# Side-chain swaps in a nanobody against HoxO

The target was hydrogenase expression/formation protein HoxO from Azotobacter vinelandii: MIHPLIQRLTTTLGYPLLDADGLDRQVRTQPFSVLFFAGDPQRFPEALDVAVILPELVKAFPQLAPALIAGADEARLQGRYGFSVWPSLVFLAGERYLGCLSRVLDWGEYLERIPAILAGENEDLPRIPVLSPESGTPSCSPMETSES

The starting binder was a nanobody (VHH): EVQLVESGGGVVQPGGSLRLSCAASGFTIRGKNMYWYRQAAGIERELIASIFRRGSTYYVDSVKGRFTISRDNSENTMYLQMNSLRAEDTGLYYCAKIRFLPPSGGSRTGGPTLVWGQGTLVTVSS

Computed backbone of the complex, before any changes:
């Protein structure tokens, strides 16, 4: 059962709930997307804080087409984008991965990092693992560019 | 138990000011995302302001520049300073936070959800 705060995004605000086929359609039809991987709020309650603020982020960045990822598909799609922390917002230009933001950030951090992610849409912007003072481990990575 | 108690509402003329308080009990507000919502008659509650874990703030366009959210960790209380009030600011004001609730009150499933109180009424009228 989807949590009411997350369900409100789909039912009241009209954000699509995507499985793998729906995601393929989204990336073909939308110039920019933000995909919300909420995870299980019982395990990742910060997902509910992201659910509260995501509509405000979309208002601030109206070029982004928001969508939720169906819970049954999150693990499979996680591998496509390489994030390891829930909740995550994944940013795409068409089908091209631009980056992600994991957990819940402060408002100023969103305003700084989202434009930087979007500005790199035609560049290879690998998310090299970097230790964060808050987490101590990387939370997002780009598509793999090397095979070893 | 977990409670949020809003206070400070009242009747004020356009252009006036009010300061709302949100006293929290049963949990600490330090380092937590907290929110103010308002509800005009016949409308769903709407988010109007947020204070984030590290202290940054967000305001919706209709209140930006007029309202200021803050918190006092030593008193475990969040505030909303409302200046330059307008008639469209009339409504019930709620503070809110995501909290785990145990199963209770006819609910068989506990878990995380928004918790808020009874609200405090603000009436802006000339």
């Amino acid at each position: 059962m989807i949590h009411p705060l997350i369900q409100r995004l789909t039912t009241t605000l009209g954000y699509p709930l995507l499985d793998a086929d729906g995601l393929d359609r989204q990336v073909r039809t939308q110039p920019f997307s933000v995909l919300f991987f909420a995870g299980d709020p019982q395990r990742f309650p910060e997902a509910l804080d992201v659910a509260v603020i995501l509509p405000e982020l979309v208002k601030a960045f109206p070029q982004l087409a928001p969508a939720l990822i169906a819970g049954a598909d999150e693990a499979r799609l996680q591998g496509r984008y390489g994030f390891s922390v829930w909740p995550s917002l994944v940013f795409l230009a068409g089908e091209r991965y631009l980056g992600c933001l994991s957990r819940v950030l402060d408002w100023g951090e969103y305003l700084e990092r989202i434009p930087a992610i979007l500005a790199g849409e035609n560049e290879d912007l690998p998310r090299i693992p970097v230790l964060s003072p808050e987490s101590g481990t990387p939370s997002c990575s780009p598509m793999e560019t090397s095979e070893s | 138990e977990v409670q949020l108690v809003e206070s400070g509402g009242g009747v004020v003329q356009p252009g006036g000011s009010l300061r709302l308080s949100c006293a929290a009990s049963g949990f600490t507000i330090r380092g937590k995302n907290m929110y103010w919502y308002r509800q005009a008659a016949g409308i769903e509650r709407e988010l109007i302001a947020s204070i984030f874990r590290r202290g940054s703030t967000y305001y919706v366009d209709s209140v930006k520049g007029r309202f200021t959210i803050s918190r006092d960790n030593s008193e475990n209380t969040m505030y909303l300073q409302m200046n330059s009030l307008r008639a469209e600011d009339t409504g019930l004001y709620y503070c809110a936070k995501i909290r785990f609730l145990p199963p209770s009150g006819g609910s068989r499933t506990g878990g995380p959800t928004l918790v808020w109180g009874q609200g405090t009424l603000v009436t802006v009228s000339s």

The modelled site on HoxO combined acidic residues (E46, D49, E56, D106, E109) with nonpolar ones (P45, L48, V52, I53, W107). The nanobody's CDR1 loop faced target D49, CDR2 lay along D106 and W107, and CDR3 reached H3, Q42 and L48. Numbering is sequential along each chain and follows no antibody scheme.

All structures and binding changes here were computed, not measured. Each candidate was made from the running best, initially the starting design, and compared with it.

## 1. G55N and I98R

In CDR2, G55 made a backbone hydrogen bond to target D106, while I98 in CDR3 rested against target L48. The candidate was predicted to bind much more weakly. R98 formed a salt bridge with target D49, but binder positions 55 and 56 both lost backbone bonds to D106. That loss may have outweighed the new charge pair.

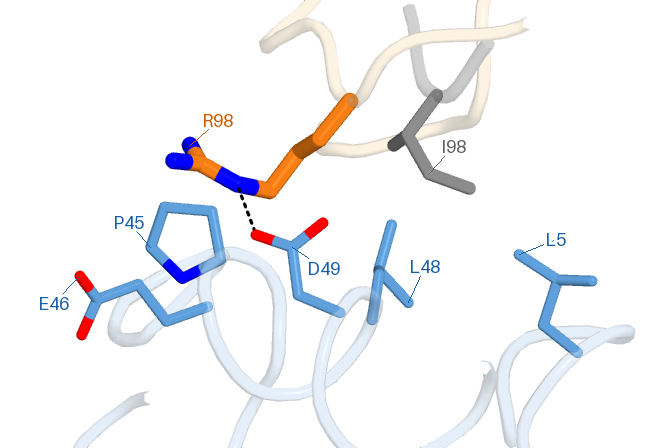
The I98R swap, with the old side chain gray, the new one orange, and target residues including L48 and D49 blue. Dashes in these pictures mark polar contacts in a single prediction; some don't hold up in repeat predictions, and the text doesn't count them.

## 2. P112V

P112 in CDR3 nestled against target P41, Q42, P45 and L48, with a backbone bond to H3. The calculation strongly disfavored the swap. Valine kept the bond but lost P41 and P45, and neighboring loop contacts shifted. Proline's rigid ring may have organized this version of the loop.

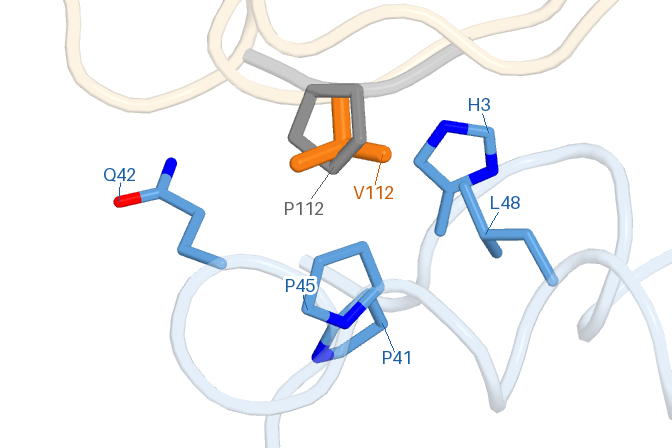
P112V beside target H3, P41, Q42, P45 and L48.

## 3. N33K, G111L and T113E

N33 in CDR1 lay against target D49. In CDR3, G111 grazed target Q42, and T113 grazed H3 and L48. The candidate came out far behind in the prediction. It could not be placed reliably on HoxO, so contacts offered no explanation.

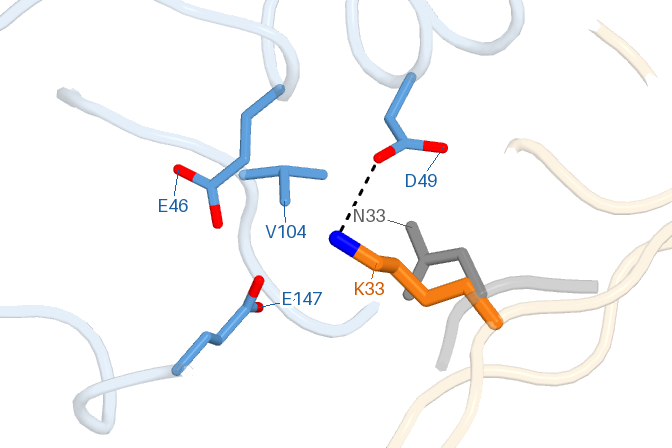
N33K near target E46, D49 and V104.

## 4. R53V

R53 in CDR2 formed a salt bridge with target E46, though it also sat near the like charge of target R103. The predicted effect was strongly negative. Valine only brushed target D106, and binder F52 lost contact with D106 and W107. The salt bridge was probably worth more than any relief from repulsion.

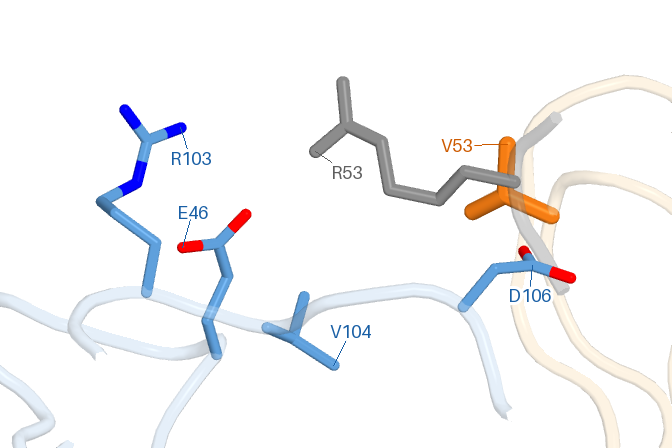
R53V with target E46, R103 and D106.

## 5. F52M and T113V

F52 in CDR2 pressed against target I53, D106 and W107, whereas T113 only skimmed target H3 and L48. This pair was predicted to bind much more weakly. No dependable pose emerged. Losing the aromatic ring was a plausible cause, but neither swap was tested alone.

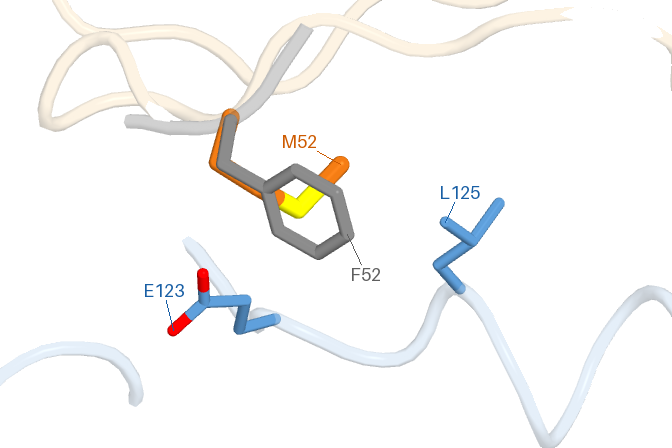
F52M near target E123 and L125, with the earlier binder superimposed.

## 6. R54G and Y58R

In CDR2, R54 touched target D106 and paired with E109, while Y58 hydrogen-bonded to target E56 and leaned on W107. The candidate probably came out behind in the prediction. G54 kept only a backbone bond to D106, and R58 gained a salt bridge with E56. That gain may not have repaid the lost bridge to E109.

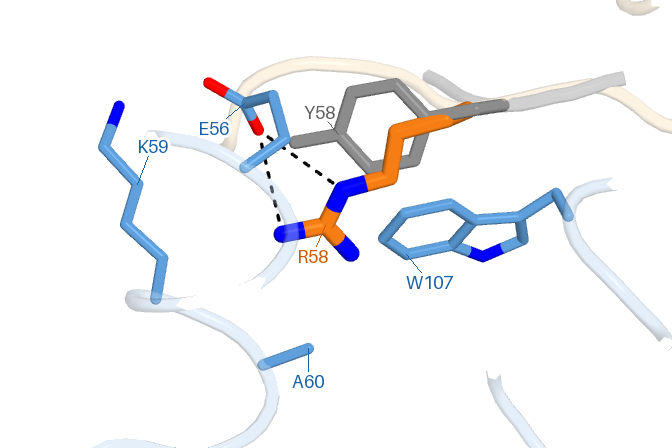
Y58R among target E56, K59, A60 and W107.

## 7. Y58K

Binder Y58, the partner of target E56 and W107, was now swapped alone. The calculation strongly disfavored lysine, and the binding pose was uncertain. A complementary charge apparently could not replace tyrosine's broad ring and hydroxyl group.

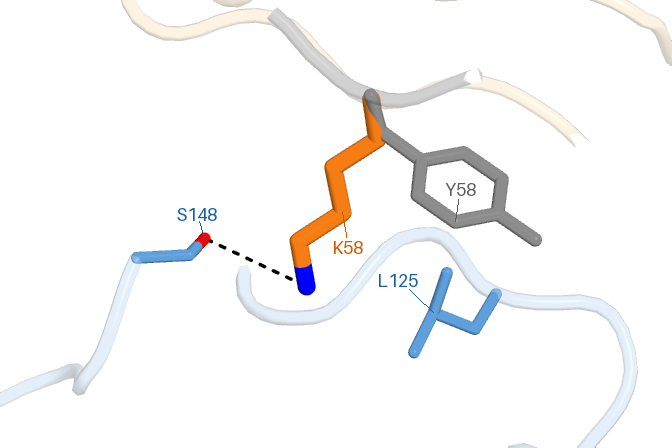
Y58K near target L125 and S148, with the earlier binder superimposed.

## 8. Y35M, S56H and P112N

Y35 in CDR1 hydrogen-bonded to target D49, S56 in CDR2 bonded to target D106 and W107, and P112 covered the patch around target P45. The predicted effect was large and negative. With no reliable pose and three well-connected residues changed together, the cause could not be assigned.

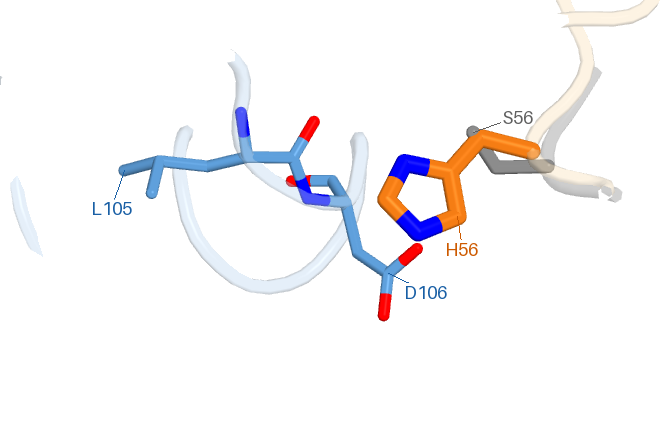
S56H near target L105 and D106, with the earlier binder superimposed.

## 9. Y58L, I98Y and F100N

Binder Y58 contacted target E56 and W107. In CDR3, I98 met target L48, and F100 met Q42 and P45. The candidate fell far behind in the prediction. Its placement was unresolved, so a poorer fit of the reshaped side chains remained only a guess.

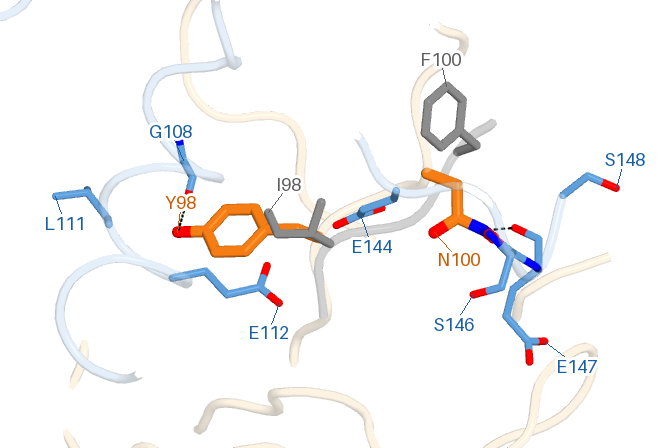
F100N and I98Y near target G108, L111 and E112, with the earlier binder superimposed.

## 10. T57Y

T57 in CDR2 made only glancing contact with target W107. The swap was predicted to bind more weakly. Tyrosine touched W107 just as lightly, so the contacts did not explain the result.

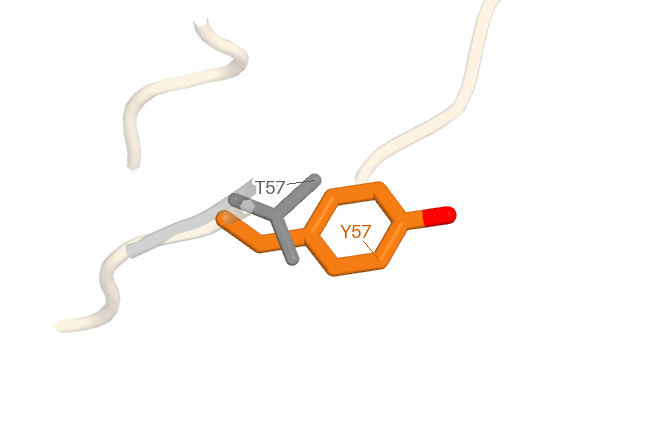
T57Y, with no target residue close enough to draw.

## 11. P112V and T113V

Binder P112 sat on the patch around target P45, and T113 lay at the fringe of target H3 and L48. The pair was heavily disfavored by the calculation. No trustworthy pose was found, though the outcome echoed that of P112V alone.

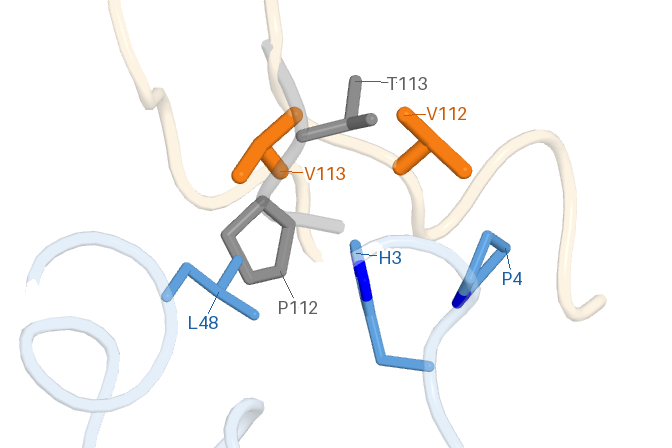
P112V and T113V near target H3, P4 and L48, with the earlier binder superimposed.

## 12. G111Y and T113Q

Both CDR3 residues were peripheral, G111 brushing target Q42 and T113 brushing H3 and L48. The candidate came out slightly ahead in the prediction and became the running best. Y111 settled against target H3, while Q113 stayed peripheral. The added ring contact may have helped, although the swaps were not separated.

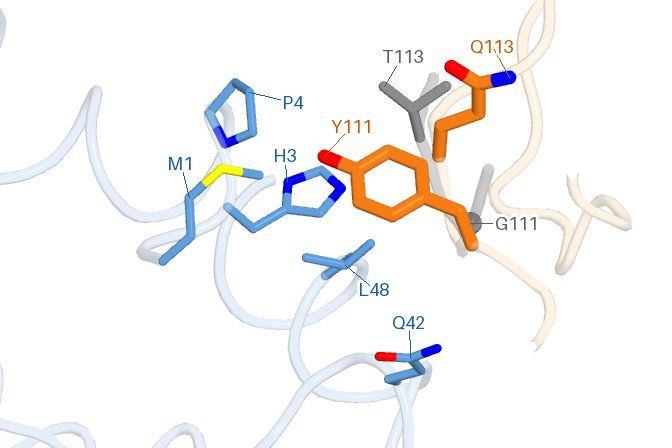
G111Y and T113Q with target H3, Q42 and L48.

## 13. F52L and P112M

Binder F52 lay against target I53, D106 and W107, and binder P112 against P41, Q42 and L48. The candidate was predicted to bind much more weakly. Its pose was uncertain, but trading two rings for flexible chains may have spoiled the fit.

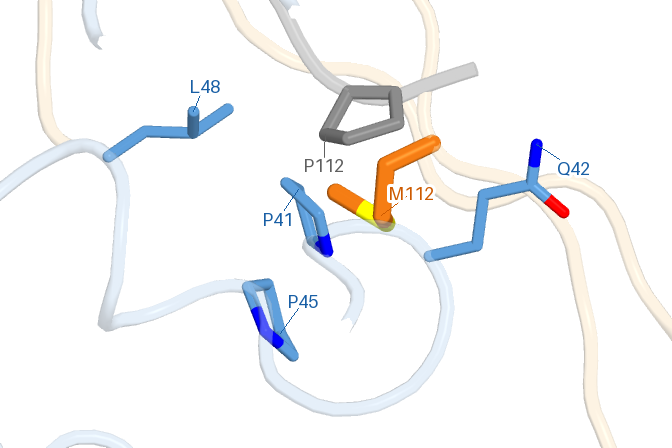
P112M beside target P41, Q42, P45 and L48.

## 14. N33L, Y111G and P112V

In the running best, N33 only grazed target D49 and V104, Y111 rested on target H3, and P112 touched target P41, Q42 and L48. The predicted effect was positive, and all three swaps were carried forward with Q113.

L33 fitted against target D49, G111 gave up H3, and V112 met Q42, P45 and L48. Binder R53 also gained contact with target E46. Valine at 112 had been disfavored twice, so its effect seemed to depend on context, perhaps on L33 or Q113.

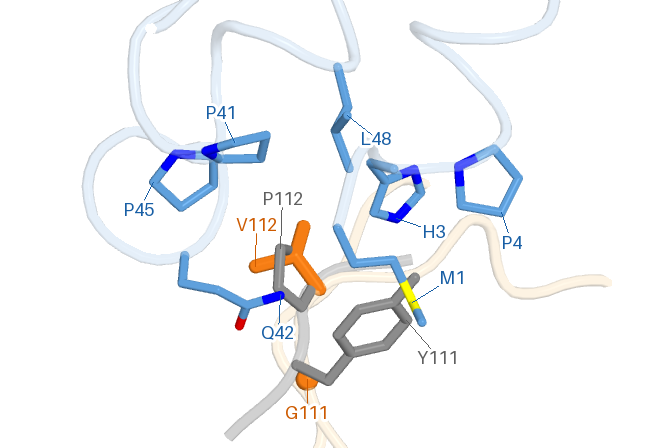
P112V and Y111G with target H3, Q42, P45 and L48.

## 15. L33Y, Y35I and Y58K

Binder L33 and Y35 both met target D49, Y35 also touched V52, and binder Y58 engaged E56 and W107. The calculation strongly disfavored this candidate and gave no reliable pose. Y58K had been costly alone and may have been enough here too.

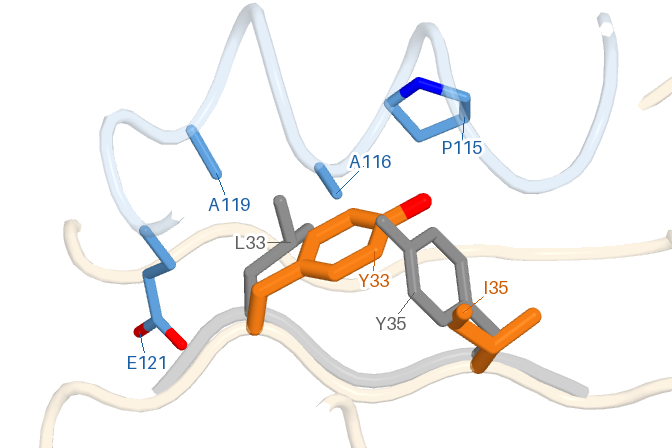
L33Y and Y35I near target P115, A116 and A119, with the earlier binder superimposed.

## 16. L114M

L114 in CDR3 just reached target L5. The candidate was predicted to bind more tightly and became the running best. Methionine lightly touched both target L5 and V52. Its flexible chain may have suited this nonpolar edge, though such faint contacts explained little.

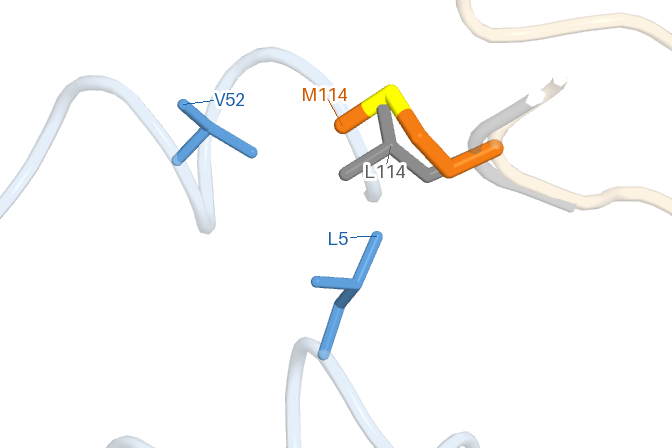
L114M beside target L5 and V52.

## 17. L33K and Q113E

Binder L33 rested on target D49, and binder Q113 skimmed H3 and L48. The predicted effect was strongly negative, with no dependable placement. As in candidate 3, K33 and E113 arrived together, so neither charge could be blamed alone.

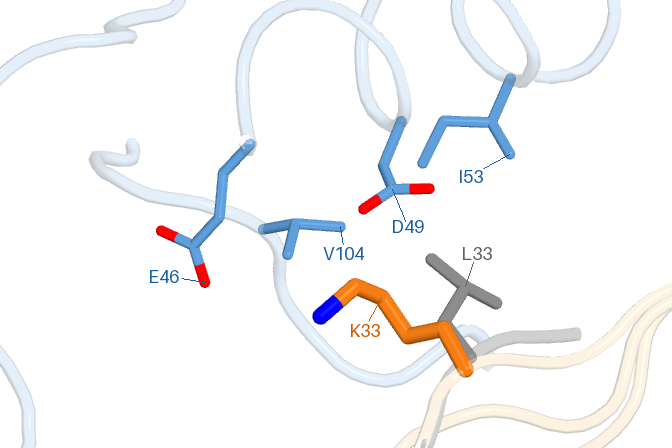
L33K among target E46, D49, I53 and V104.

## 18. L33F

Binder L33, lying against target D49, was swapped alone. The candidate came out far behind in the prediction. Phenylalanine kept D49 and reached target V104, but binder R53 lost close packing with E46, as did binder I98 with D49. Despite gains elsewhere, the larger ring may have displaced its neighbors.

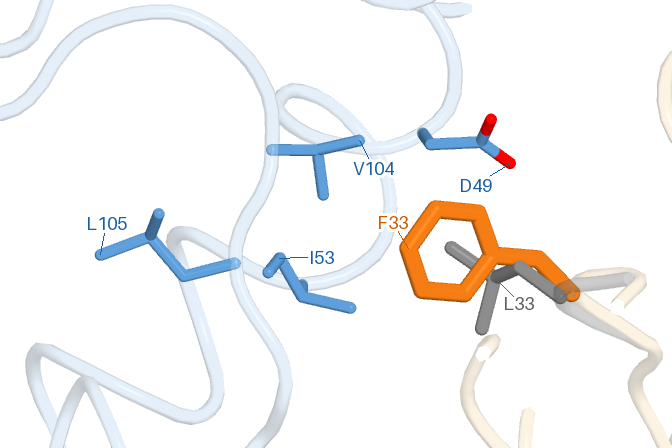
L33F among target D49, I53, V104 and L105.

## The overall best and what HoxO asked of a binder

Candidate 16 was the overall best: EVQLVESGGGVVQPGGSLRLSCAASGFTIRGKLMYWYRQAAGIERELIASIFRRGSTYYVDSVKGRFTISRDNSENTMYLQMNSLRAEDTGLYYCAKIRFLPPSGGSRTGGVQMVWGQGTLVTVSS

It differed from the start by N33L, P112V, T113Q and L114M. It was predicted to bind much more tightly than the start, and its interface was modelled with confidence.

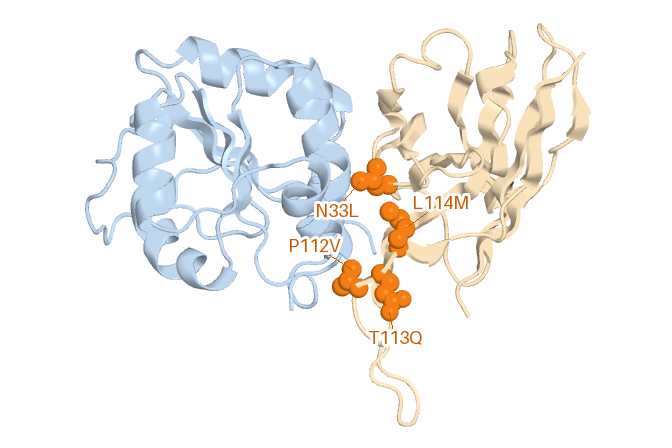
The final complex, with HoxO pale blue, the nanobody pale orange and side chains that differ from the start as orange spheres.

The predictions favored keeping CDR2 intact. That meant an aromatic F52 against target I53 and W107, arginines at 53 and 54 paired with target E46 and E109, small G55 and S56 bonding to target D106, and Y58 spanning target E56 and W107. Single swaps supported R53 and Y58 most directly, while the others rested on contacts and combined swaps.

Around target D49 and L48, the favored binder offered a medium-sized leucine at 33, a hydrogen-bonding tyrosine at 35 and isoleucine at 98. Binder position 112 suited a compact nonpolar residue, with valine favored only alongside other changes, and 114 preferred methionine to leucine.

The predictions argued against phenylalanine at 33, valine at 53, tyrosine at 57 and lysine at 58. Although the site was acidic, no candidate that introduced a lysine or arginine came out ahead, suggesting that fit and existing hydrogen bonds mattered more than extra positive charge.